# Mutating a nanobody against a DUF5678 domain-containing protein

The target, a DUF5678 domain-containing protein from the TACK group: MSEILVLFDEYDKNWSWFMEHYEELAERFDGEFVAIYQQRVVDHEKDIGSLMKRIRKKYPLGQVLVEFVSKEKLAFII

The starting nanobody, numbered sequentially like the target: QVQLVESGGGLVQAGGSLRLSCAASGATSSLVYITWFRQAPGKEREFVAAVKLSDGSTTYLPSVKGRFTISRDNAKNTVYLQMSSLKPEDTAVYYCGGLALFSGPYPQYRPYWGQGTQVTVSS

Co-folded model of the target and the binder:
């Protein structure tokens, strides 16, 4: 499978999973960045720099979705 | 922000040809790949073809290789999918996808999608 297939496919699946679970993620990780790999939270952190350092060492480049979650943004998702 | 607009879909008889277009606008300098996907009713989205914008290299789904050709017009920010020897199994909504890489201290890939264009191949 080409590297590009994985990039598109994994990001789309992780994004859909993230949007579907946003309320739960915001409840659990309010004010943090969450790292999602293969439709699972694999790490989280308030500081994006520290998180990205860990992610870059553990996971293939481009296959982890990193997004900020907040209870204040729940009203904008609906 | 990147916008992608597909066109060129339609109804065609088996053995026929169509050319799909994907026009890109907005922050297009961030795009690394332009890709065609397709999705038939009740099935998952399937990769069809891609072009890497830095060097023009291409990749194809094995079942379409030799029948479909992806190409680009850099001056118009447009990517084409020339489809020939079409089969009923090629019936699907075809989506143009763009994969962008935004520069910064922590670069991250971002996919963008068009709205899709219907291709129907009758027997």
């Amino acid at each position: 499978m080409s590297e590009i297939l994985v990039l598109f496919d994994e990001y789309d699946k992780n994004w859909s999973w993230f949007m579907e679970h946003y309320e739960e993620l915001a409840e659990r990780f309010d004010g943090e960045f969450v790292a999602i790999y293969q439709q699972r939270v694999v790490d989280h952190e308030k500081d994006i720099g520290s998180l990205m350092k860990r992610i870059r060492k553990k996971y293939p480049l481009g296959q982890v979705l990193v997004e900020f979650v907040s209870k204040e943004k729940l009203a904008f998702i609906i | 922000q990147v916008q992608l607009v597909e066109s060129g879909g339609g109804l065609v008889q088996a053995g026929g040809s169509l050319r799909l277009s994907c026009a890109a606008s907005g922050a297009t300098s961030s795009l690394v790949y332009i890709t065609w996907f397709r999705q038939a009713p009740g099935k998952e989205r399937e990769f069809v073809a891609a072009v890497k914008l830095s060097d023009g290299s291409t990749t194809y789904l094995p079942s379409v290789k030799g029948r479909f050709t992806i190409s680009r017009d850099n001056a118009k920010n447009t990517v084409y999918l020339q489809m020939s020897s079409l089969k009923p199994e090629d019936t699907a909504v075809y989506y143009c996808g763009g994969l962008a890489l935004f520069s910064g201290p922590y670069p991250q890939y971002r996919p963008y999608w068009g709205q899709g264009t219907q291709v129907t191949v009758s027997s």

All structures and binding outcomes here are computed predictions, not measurements.

Mutant 1. Thr59Phe/Leu99Tyr/Pro107Asp/Pro111Val makes predicted binding stronger. The starting nanobody has no reliable pose, but this one settles against a target helix. Phe59 in CDR2 meets the target's Ile4, while in CDR3, Tyr99 covers target Leu7 and Phe8, Val111 lies against target Phe8 and Tyr11, and Asp107 grazes target Arg56. Matching a greasy helix face with nonpolar side chains probably helps, though no single mutation can be credited. This mutant becomes the parent, the design on which further mutations are made.

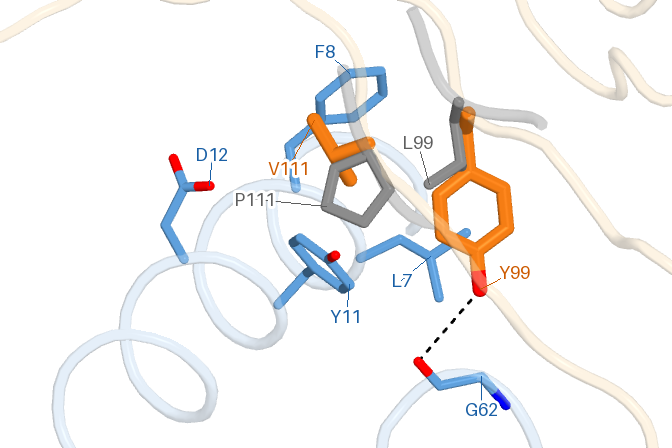
Leu99Tyr and Pro111Val by target Leu7, Phe8 and Tyr11, with old side chains gray, new ones orange and target residues blue. Here and below, any dashes link polar atoms that lie close in one sampled model; the text follows the consensus of the predictions, so the two can differ.

Mutant 2. Next to the parent, Tyr33Arg/Gly97Met/Val111Met is predicted to bind far worse. No credible pose remains. In the parent, Tyr33 of CDR1 rests on target Ile4 and Leu7, a nonpolar patch ill suited to a charge. Gly97 and Val111 of CDR3 both adjoin target Phe8, where long methionines may not fit. The parent stays.

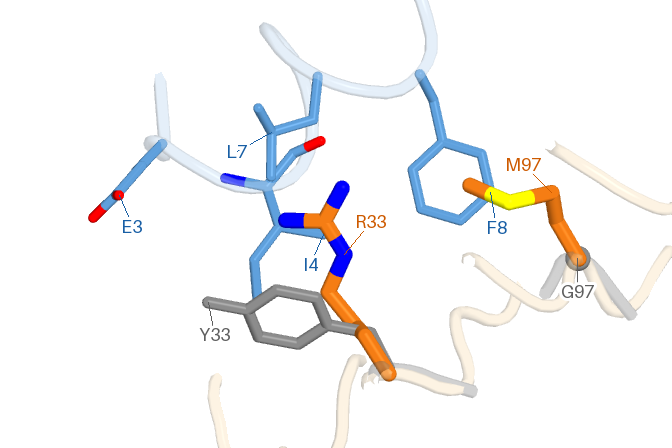
Tyr33Arg and Gly97Met, laid onto the parent's pose, near target Ile4, Leu7 and Phe8.

Mutant 3. Tyr106Arg/Arg110Gln/Val111Ile is expected to lose much of the parent's affinity. The model cannot place it with confidence. The parent's Tyr106, in CDR3, nestles among target Phe33, Ile48 and Met52, and its Arg110 lies along target Tyr11 and forms a salt bridge with target Glu67. The mutant plausibly suffers from both a charge in a hydrophobic patch and a missing ion pair, and it is dropped.

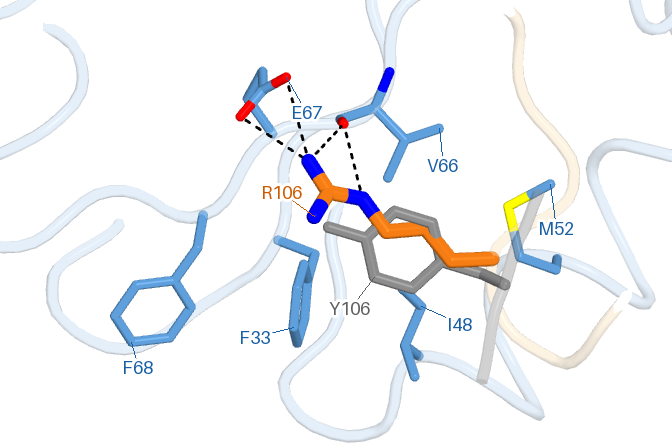
Tyr106Arg near target Phe33, Ile48, Met52 and Val66.

Mutant 4. Tyr33Val/Tyr99Arg/Tyr106Lys makes computed binding much weaker. The nanobody gives up the rings that cover target Ile4, Leu7 and Phe8 and the patch around target Ile48, and its pose becomes uncertain. Valine has less reach than tyrosine, while arginine and lysine are costly to bury. The parent is kept.

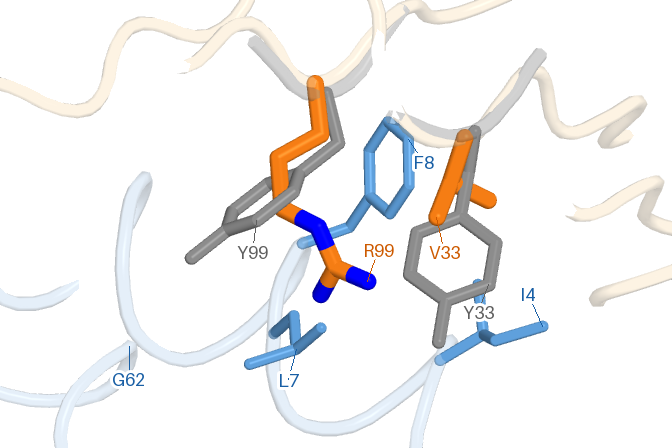
Tyr99Arg and Tyr33Val, superimposed on the parent's pose, beside target Ile4, Leu7 and Phe8.

Mutant 5. Compared with the parent, Tyr33Trp/Tyr99Asn/Val111Ser binds far worse in the prediction. No dependable pose emerges. Asparagine and serine put small polar groups where the parent shields target Leu7, Phe8 and Tyr11, which probably weakens hydrophobic packing. Tryptophan keeps nanobody position 33 aromatic but adds bulk, with an effect that cannot be separated here. None of these is kept.

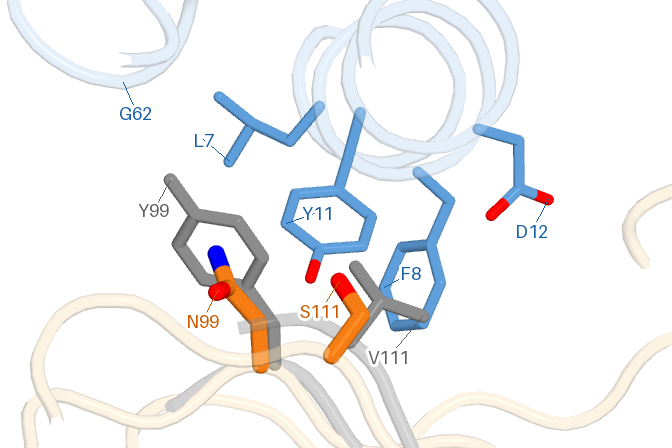
Val111Ser and Tyr99Asn, laid onto the parent's pose, near target Leu7, Phe8 and Tyr11.

Mutant 6. Thr35Ala/Ser57Asn/Gly104Asp is predicted to gain affinity. Ala35 in CDR1 touches target Phe8 just as threonine does, but brings no hydroxyl to that nonpolar surface. Nanobody positions 57 in CDR2 and 104 in CDR3 make no lasting target contact before or after. The nanobody's Tyr106 also reaches target Gly49, yet these small shifts do not clearly explain the gain. This is the new parent.

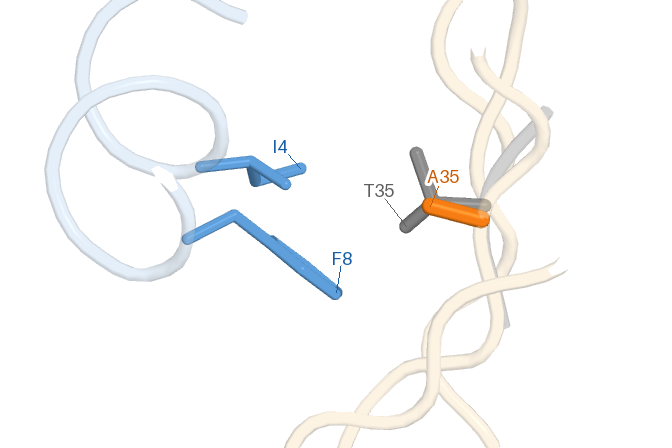
Thr35Ala beside target Ile4 and Phe8.

Mutant 7. Phe59Ile/Gly98Ser/Tyr99Asn/Tyr109Phe makes modelled binding far weaker. The nanobody no longer docks convincingly. Losing the rings of Phe59 and Tyr99 likely uncovers target Ile4, Leu7 and Phe8. In CDR3, serine also adds a side chain where Gly98 brushes target Phe8, and Tyr109, which lies on target Gly62, loses its hydroxyl. The parent stands.

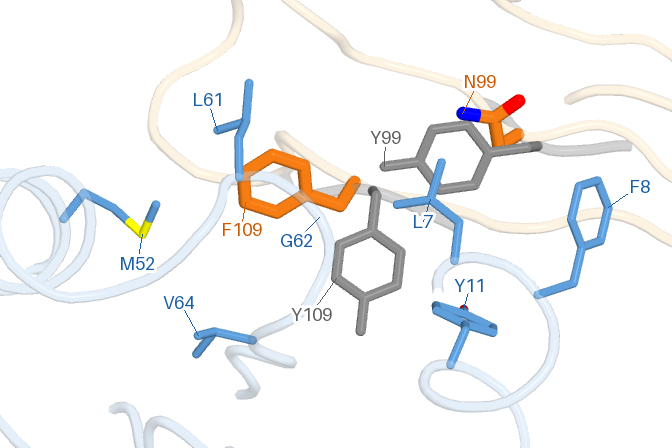
Tyr109Phe and Tyr99Asn near target Leu7, Phe8, Leu61 and Gly62.

Mutant 8. Against the parent, Tyr33Trp/Gln108Leu/Tyr109Asn is expected to bind much worse. Its placement is unreliable. The parent's Tyr33 now spans target Ile4, Leu7 and Phe8, and a larger ring may not fit there. Asparagine offers less flat surface than Tyr109 to target Gly62, while the parent's Gln108, in CDR3, only skims target Ile48. The mutant is set aside.

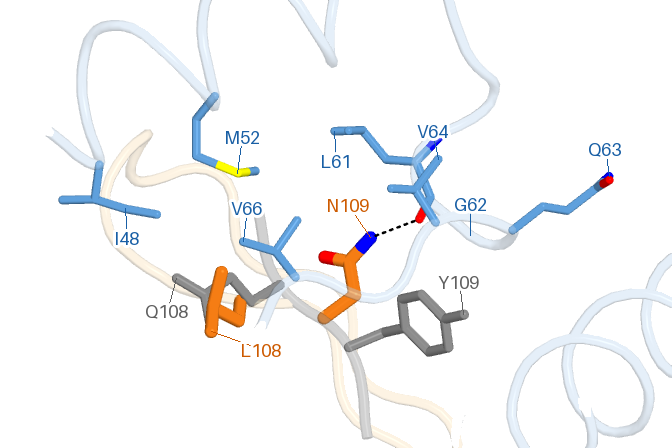
Tyr109Asn and Gln108Leu near target Ile48, Met52, Leu61 and Gly62.

Mutant 9. Tyr33Asp/Asp107Glu/Arg110Lys is predicted to lose a great deal of affinity. No trustworthy pose is found. Two mutations preserve charge: at nanobody position 107, which lightly touches target Met52 and Arg56, and at 110, the partner of target Glu67. Asp33 is the most drastic, bringing a carboxylate to target Ile4, Leu7 and Phe8, but the loss cannot be pinned on it alone. The parent is unchanged.

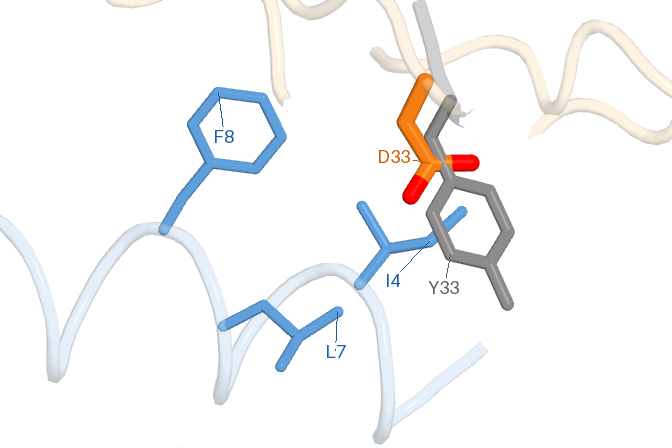
Tyr33Asp beside target Ile4, Leu7 and Phe8.

Mutant 10. Tyr33Asn/Gly97Pro/Tyr109Phe makes predicted binding much weaker. The pose is again lost. Asparagine cannot cover the target helix as Tyr33 does, and proline restricts the nanobody's backbone next to target Phe8. Either could be responsible, as could the missing hydroxyl of Tyr109 near target Gly62. The parent remains.

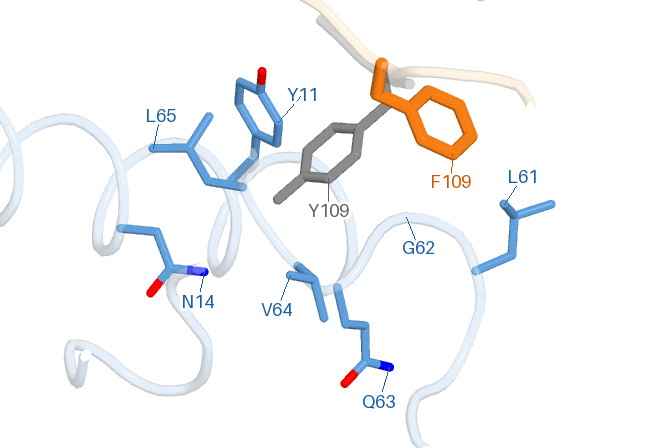
Tyr109Phe near target Leu61, Gly62 and Gln63.

Mutant 11. Next to the parent, Ser30Asn/Val32Ile/Lys52Asp binds better in the model. These positions, 30 and 32 in CDR1 and 52 in CDR2, have no persistent target contact in either design. Elsewhere, the nanobody's framework Phe47 picks up target Leu5, and its Tyr106 trades target Gly49 for Phe33 and Val66. The mutations may act indirectly, by reseating the loops for better hydrophobic packing. This mutant takes over as parent.

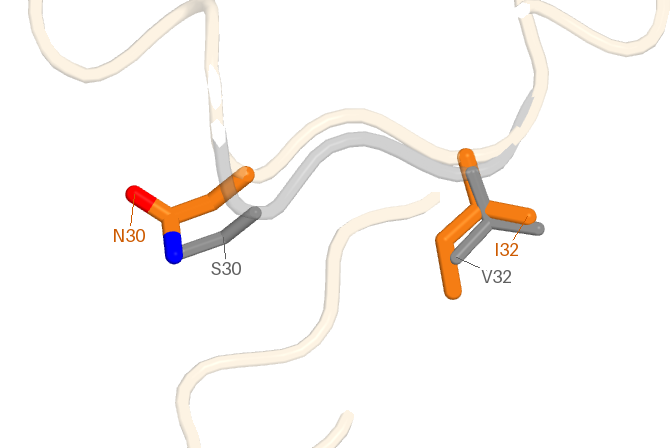
Ser30Asn and Val32Ile, with no target residue close enough to be drawn.

Mutant 12. Asp107Pro/Arg110His/Val111Ile is expected to lose affinity heavily. It still has a pose, so the changes can be traced. Pro107 sits on target Met52, which aspartate only grazes, and Ile111 keeps valine's contacts with target Phe8 and Tyr11. His110 hydrogen-bonds to target Tyr11 but, being shorter and mostly neutral, gives up the salt bridge to target Glu67. The nanobody's framework Arg45 also loses its bridge to target Asp9. The missing ion pairs are the likeliest cause, and the parent is retained.

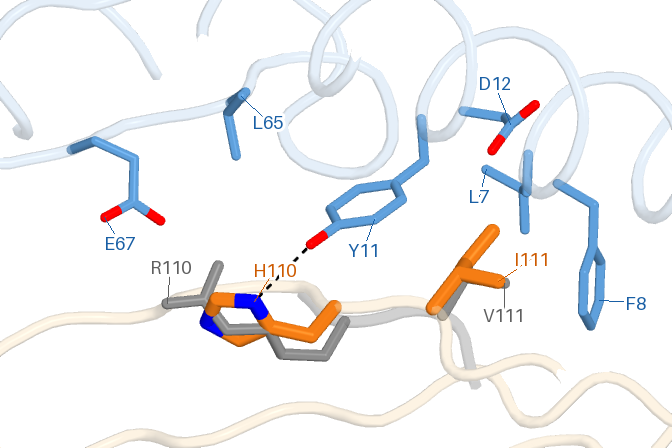
Val111Ile and Arg110His near target Phe8, Tyr11 and Glu67.

Mutant 13. Tyr109Phe/Arg110His/Val111Ile makes computed binding far weaker. Phe109 lies on target Leu61 and Gly62 as the parent's tyrosine does, and Ile111 preserves valine's contacts. His110, however, scarcely reaches target Tyr11 and Glu67, and the bridge from nanobody Arg45 to target Asp9 disappears again. Retaining the hydrophobic contacts is apparently not enough, so the parent stays.

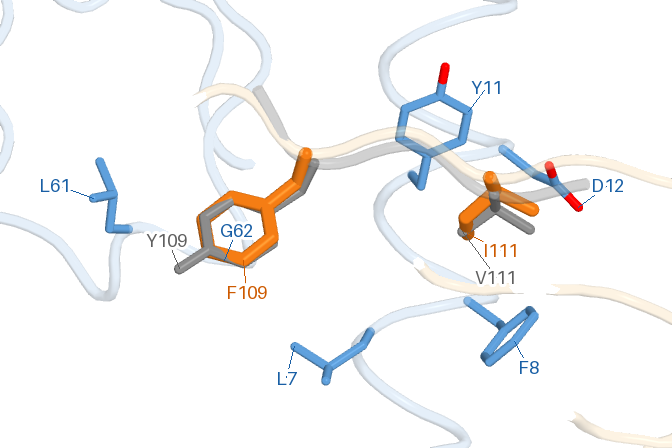
Val111Ile and Tyr109Phe near target Phe8, Tyr11, Leu61 and Gly62.

Mutant 14. Relative to the parent, Phe59Ile/Gly97Ala/Tyr109Met is predicted to bind far worse. It has no convincing pose. All three replacements are nonpolar, which suggests that shape matters too. Flat rings against target Ile4 and against target Leu61 and Gly62 give way to aliphatic chains, and even a methyl group at nanobody position 97 may crowd target Phe8. These mutations are discarded.

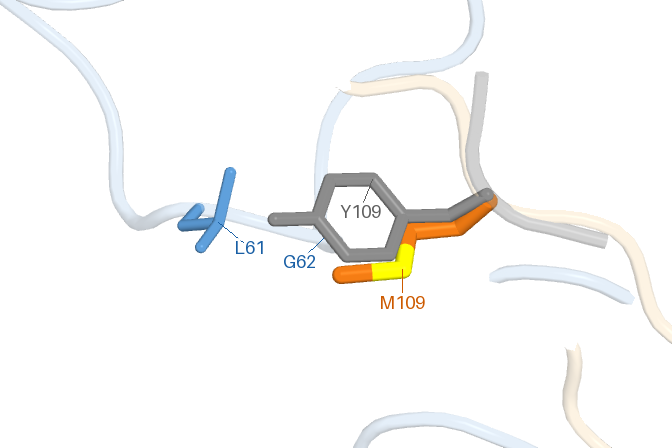
Tyr109Met beside target Leu61 and Gly62.

Mutant 15. Ser103Arg/Arg110Lys/Val111Ile is modelled to lose much affinity. Position 103 in CDR3 stays clear of steady target contact, and Ile111 still meets target Phe8 and Tyr11. Lys110 keeps the positive charge yet makes only glancing contact with target Tyr11 and Glu67, suggesting a need for arginine's reach and flat guanidinium group. Nanobody Arg45 again parts from target Asp9. Since mutants 12, 13 and 15 all contain Ile111, its extra bulk may share the blame. The parent holds.

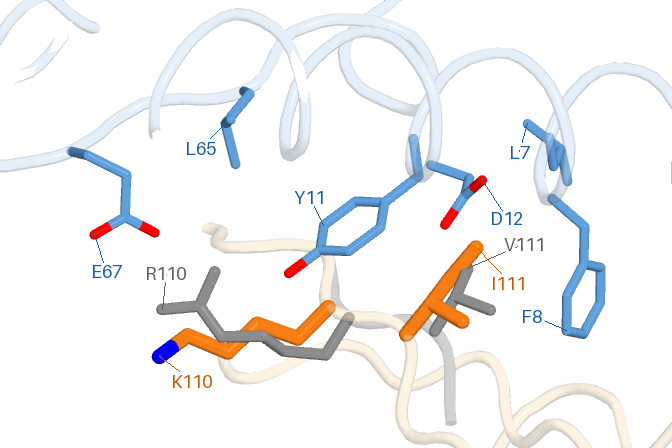
Val111Ile and Arg110Lys near target Phe8, Tyr11 and Glu67.

Mutant 16. Tyr106Met/Arg110Leu/Val111Leu makes predicted binding much weaker. The model finds no secure placement. Methionine is hydrophobic but may not fill the space Tyr106 occupies among target Phe33, Ile48, Met52 and Val66. Leu110 cannot pair with target Glu67, and Leu111 is bulkier than valine against target Phe8 and Tyr11. The parent is kept.

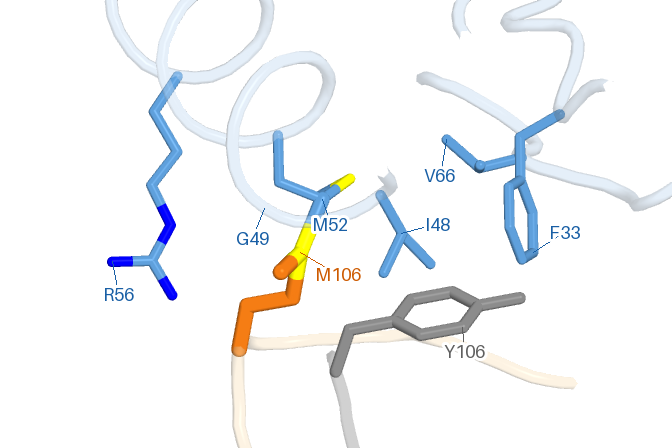
Tyr106Met among target Phe33, Ile48, Met52 and Val66.

Mutant 17. Next to the parent, Ser54Arg/Leu101Arg/Asp107Glu is expected to bind better. Where Asp107 only brushes target Met52 and Leu61, the longer Glu107 forms a salt bridge with target Arg56 and rests on Leu61. Nanobody Arg110 gains a hydrogen bond to target Tyr11, though nanobody Phe47 leaves target Leu5. Positions 54 in CDR2 and 101 in CDR3 have no steady target contact before or after. Glu107 is thus the likeliest contributor, although it is never tested alone. Its presence in mutant 9 suggests that a useful mutation can be masked by its companions. All three are carried forward.

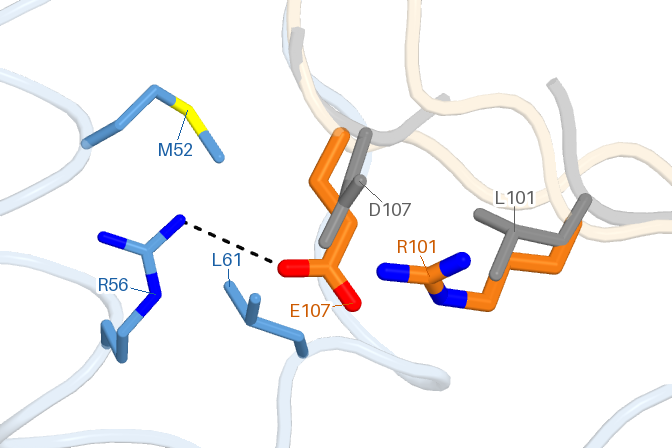
Asp107Glu and Leu101Arg, with target Met52, Arg56 and Leu61.

The best design is mutant 17, which builds on mutants 1, 6 and 11, has a confidently modelled interface and is predicted to bind far better than the start: QVQLVESGGGLVQAGGSLRLSCAASGATSNLIYIAWFRQAPGKEREFVAAVDLRDGNTFYLPSVKGRFTISRDNAKNTVYLQMSSLKPEDTAVYYCGGYARFSDPYEQYRVYWGQGTQVTVSS

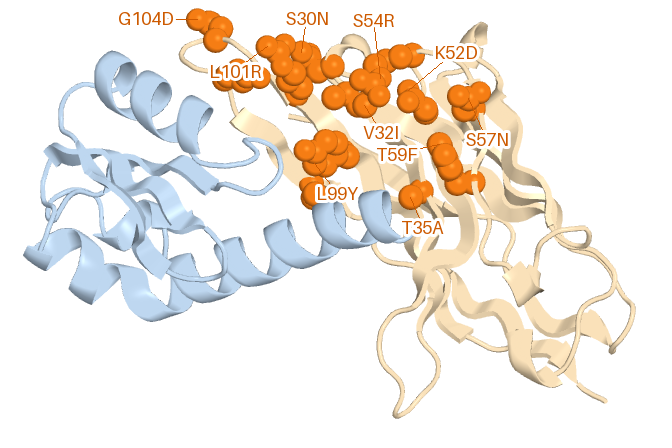
The final complex, with the target pale blue, the nanobody pale orange and side chains that differ from the start as orange spheres.

The predictions favor, first, close nonpolar cover of the target helix bearing Ile4, Leu5, Leu7, Phe8 and Tyr11. The nanobody supplies it with rings at Tyr33, Phe59 and Tyr99, framework Phe37 and Trp113, and compact side chains at Ala35, Ala50 and Val111, with Gly97 and Gly98 left small.

Second, they favor CDR3 tyrosines on the neighboring surface. Tyr106 sits among target Phe33, Ile48, Met52 and Val66, and Tyr109 lies over target Leu61 and Gly62. Nanobody Tyr106 and Tyr99 also hydrogen-bond to the target backbone at Val66 and Gly62, respectively.

Third, they favor charged side chains long enough to reach their partners: nanobody Arg110 for target Glu67, Glu107 for target Arg56, and framework Arg45 for target Asp12, which also accepts a hydrogen bond from nanobody Trp113.

They disfavor charged or small polar groups on the hydrophobic patches, aliphatic substitutes for the rings, extra bulk beside target Phe8, and any tested replacement of nanobody Tyr33 or Arg110. Because every mutant combines several mutations, these preferences are inferences from groups of changes.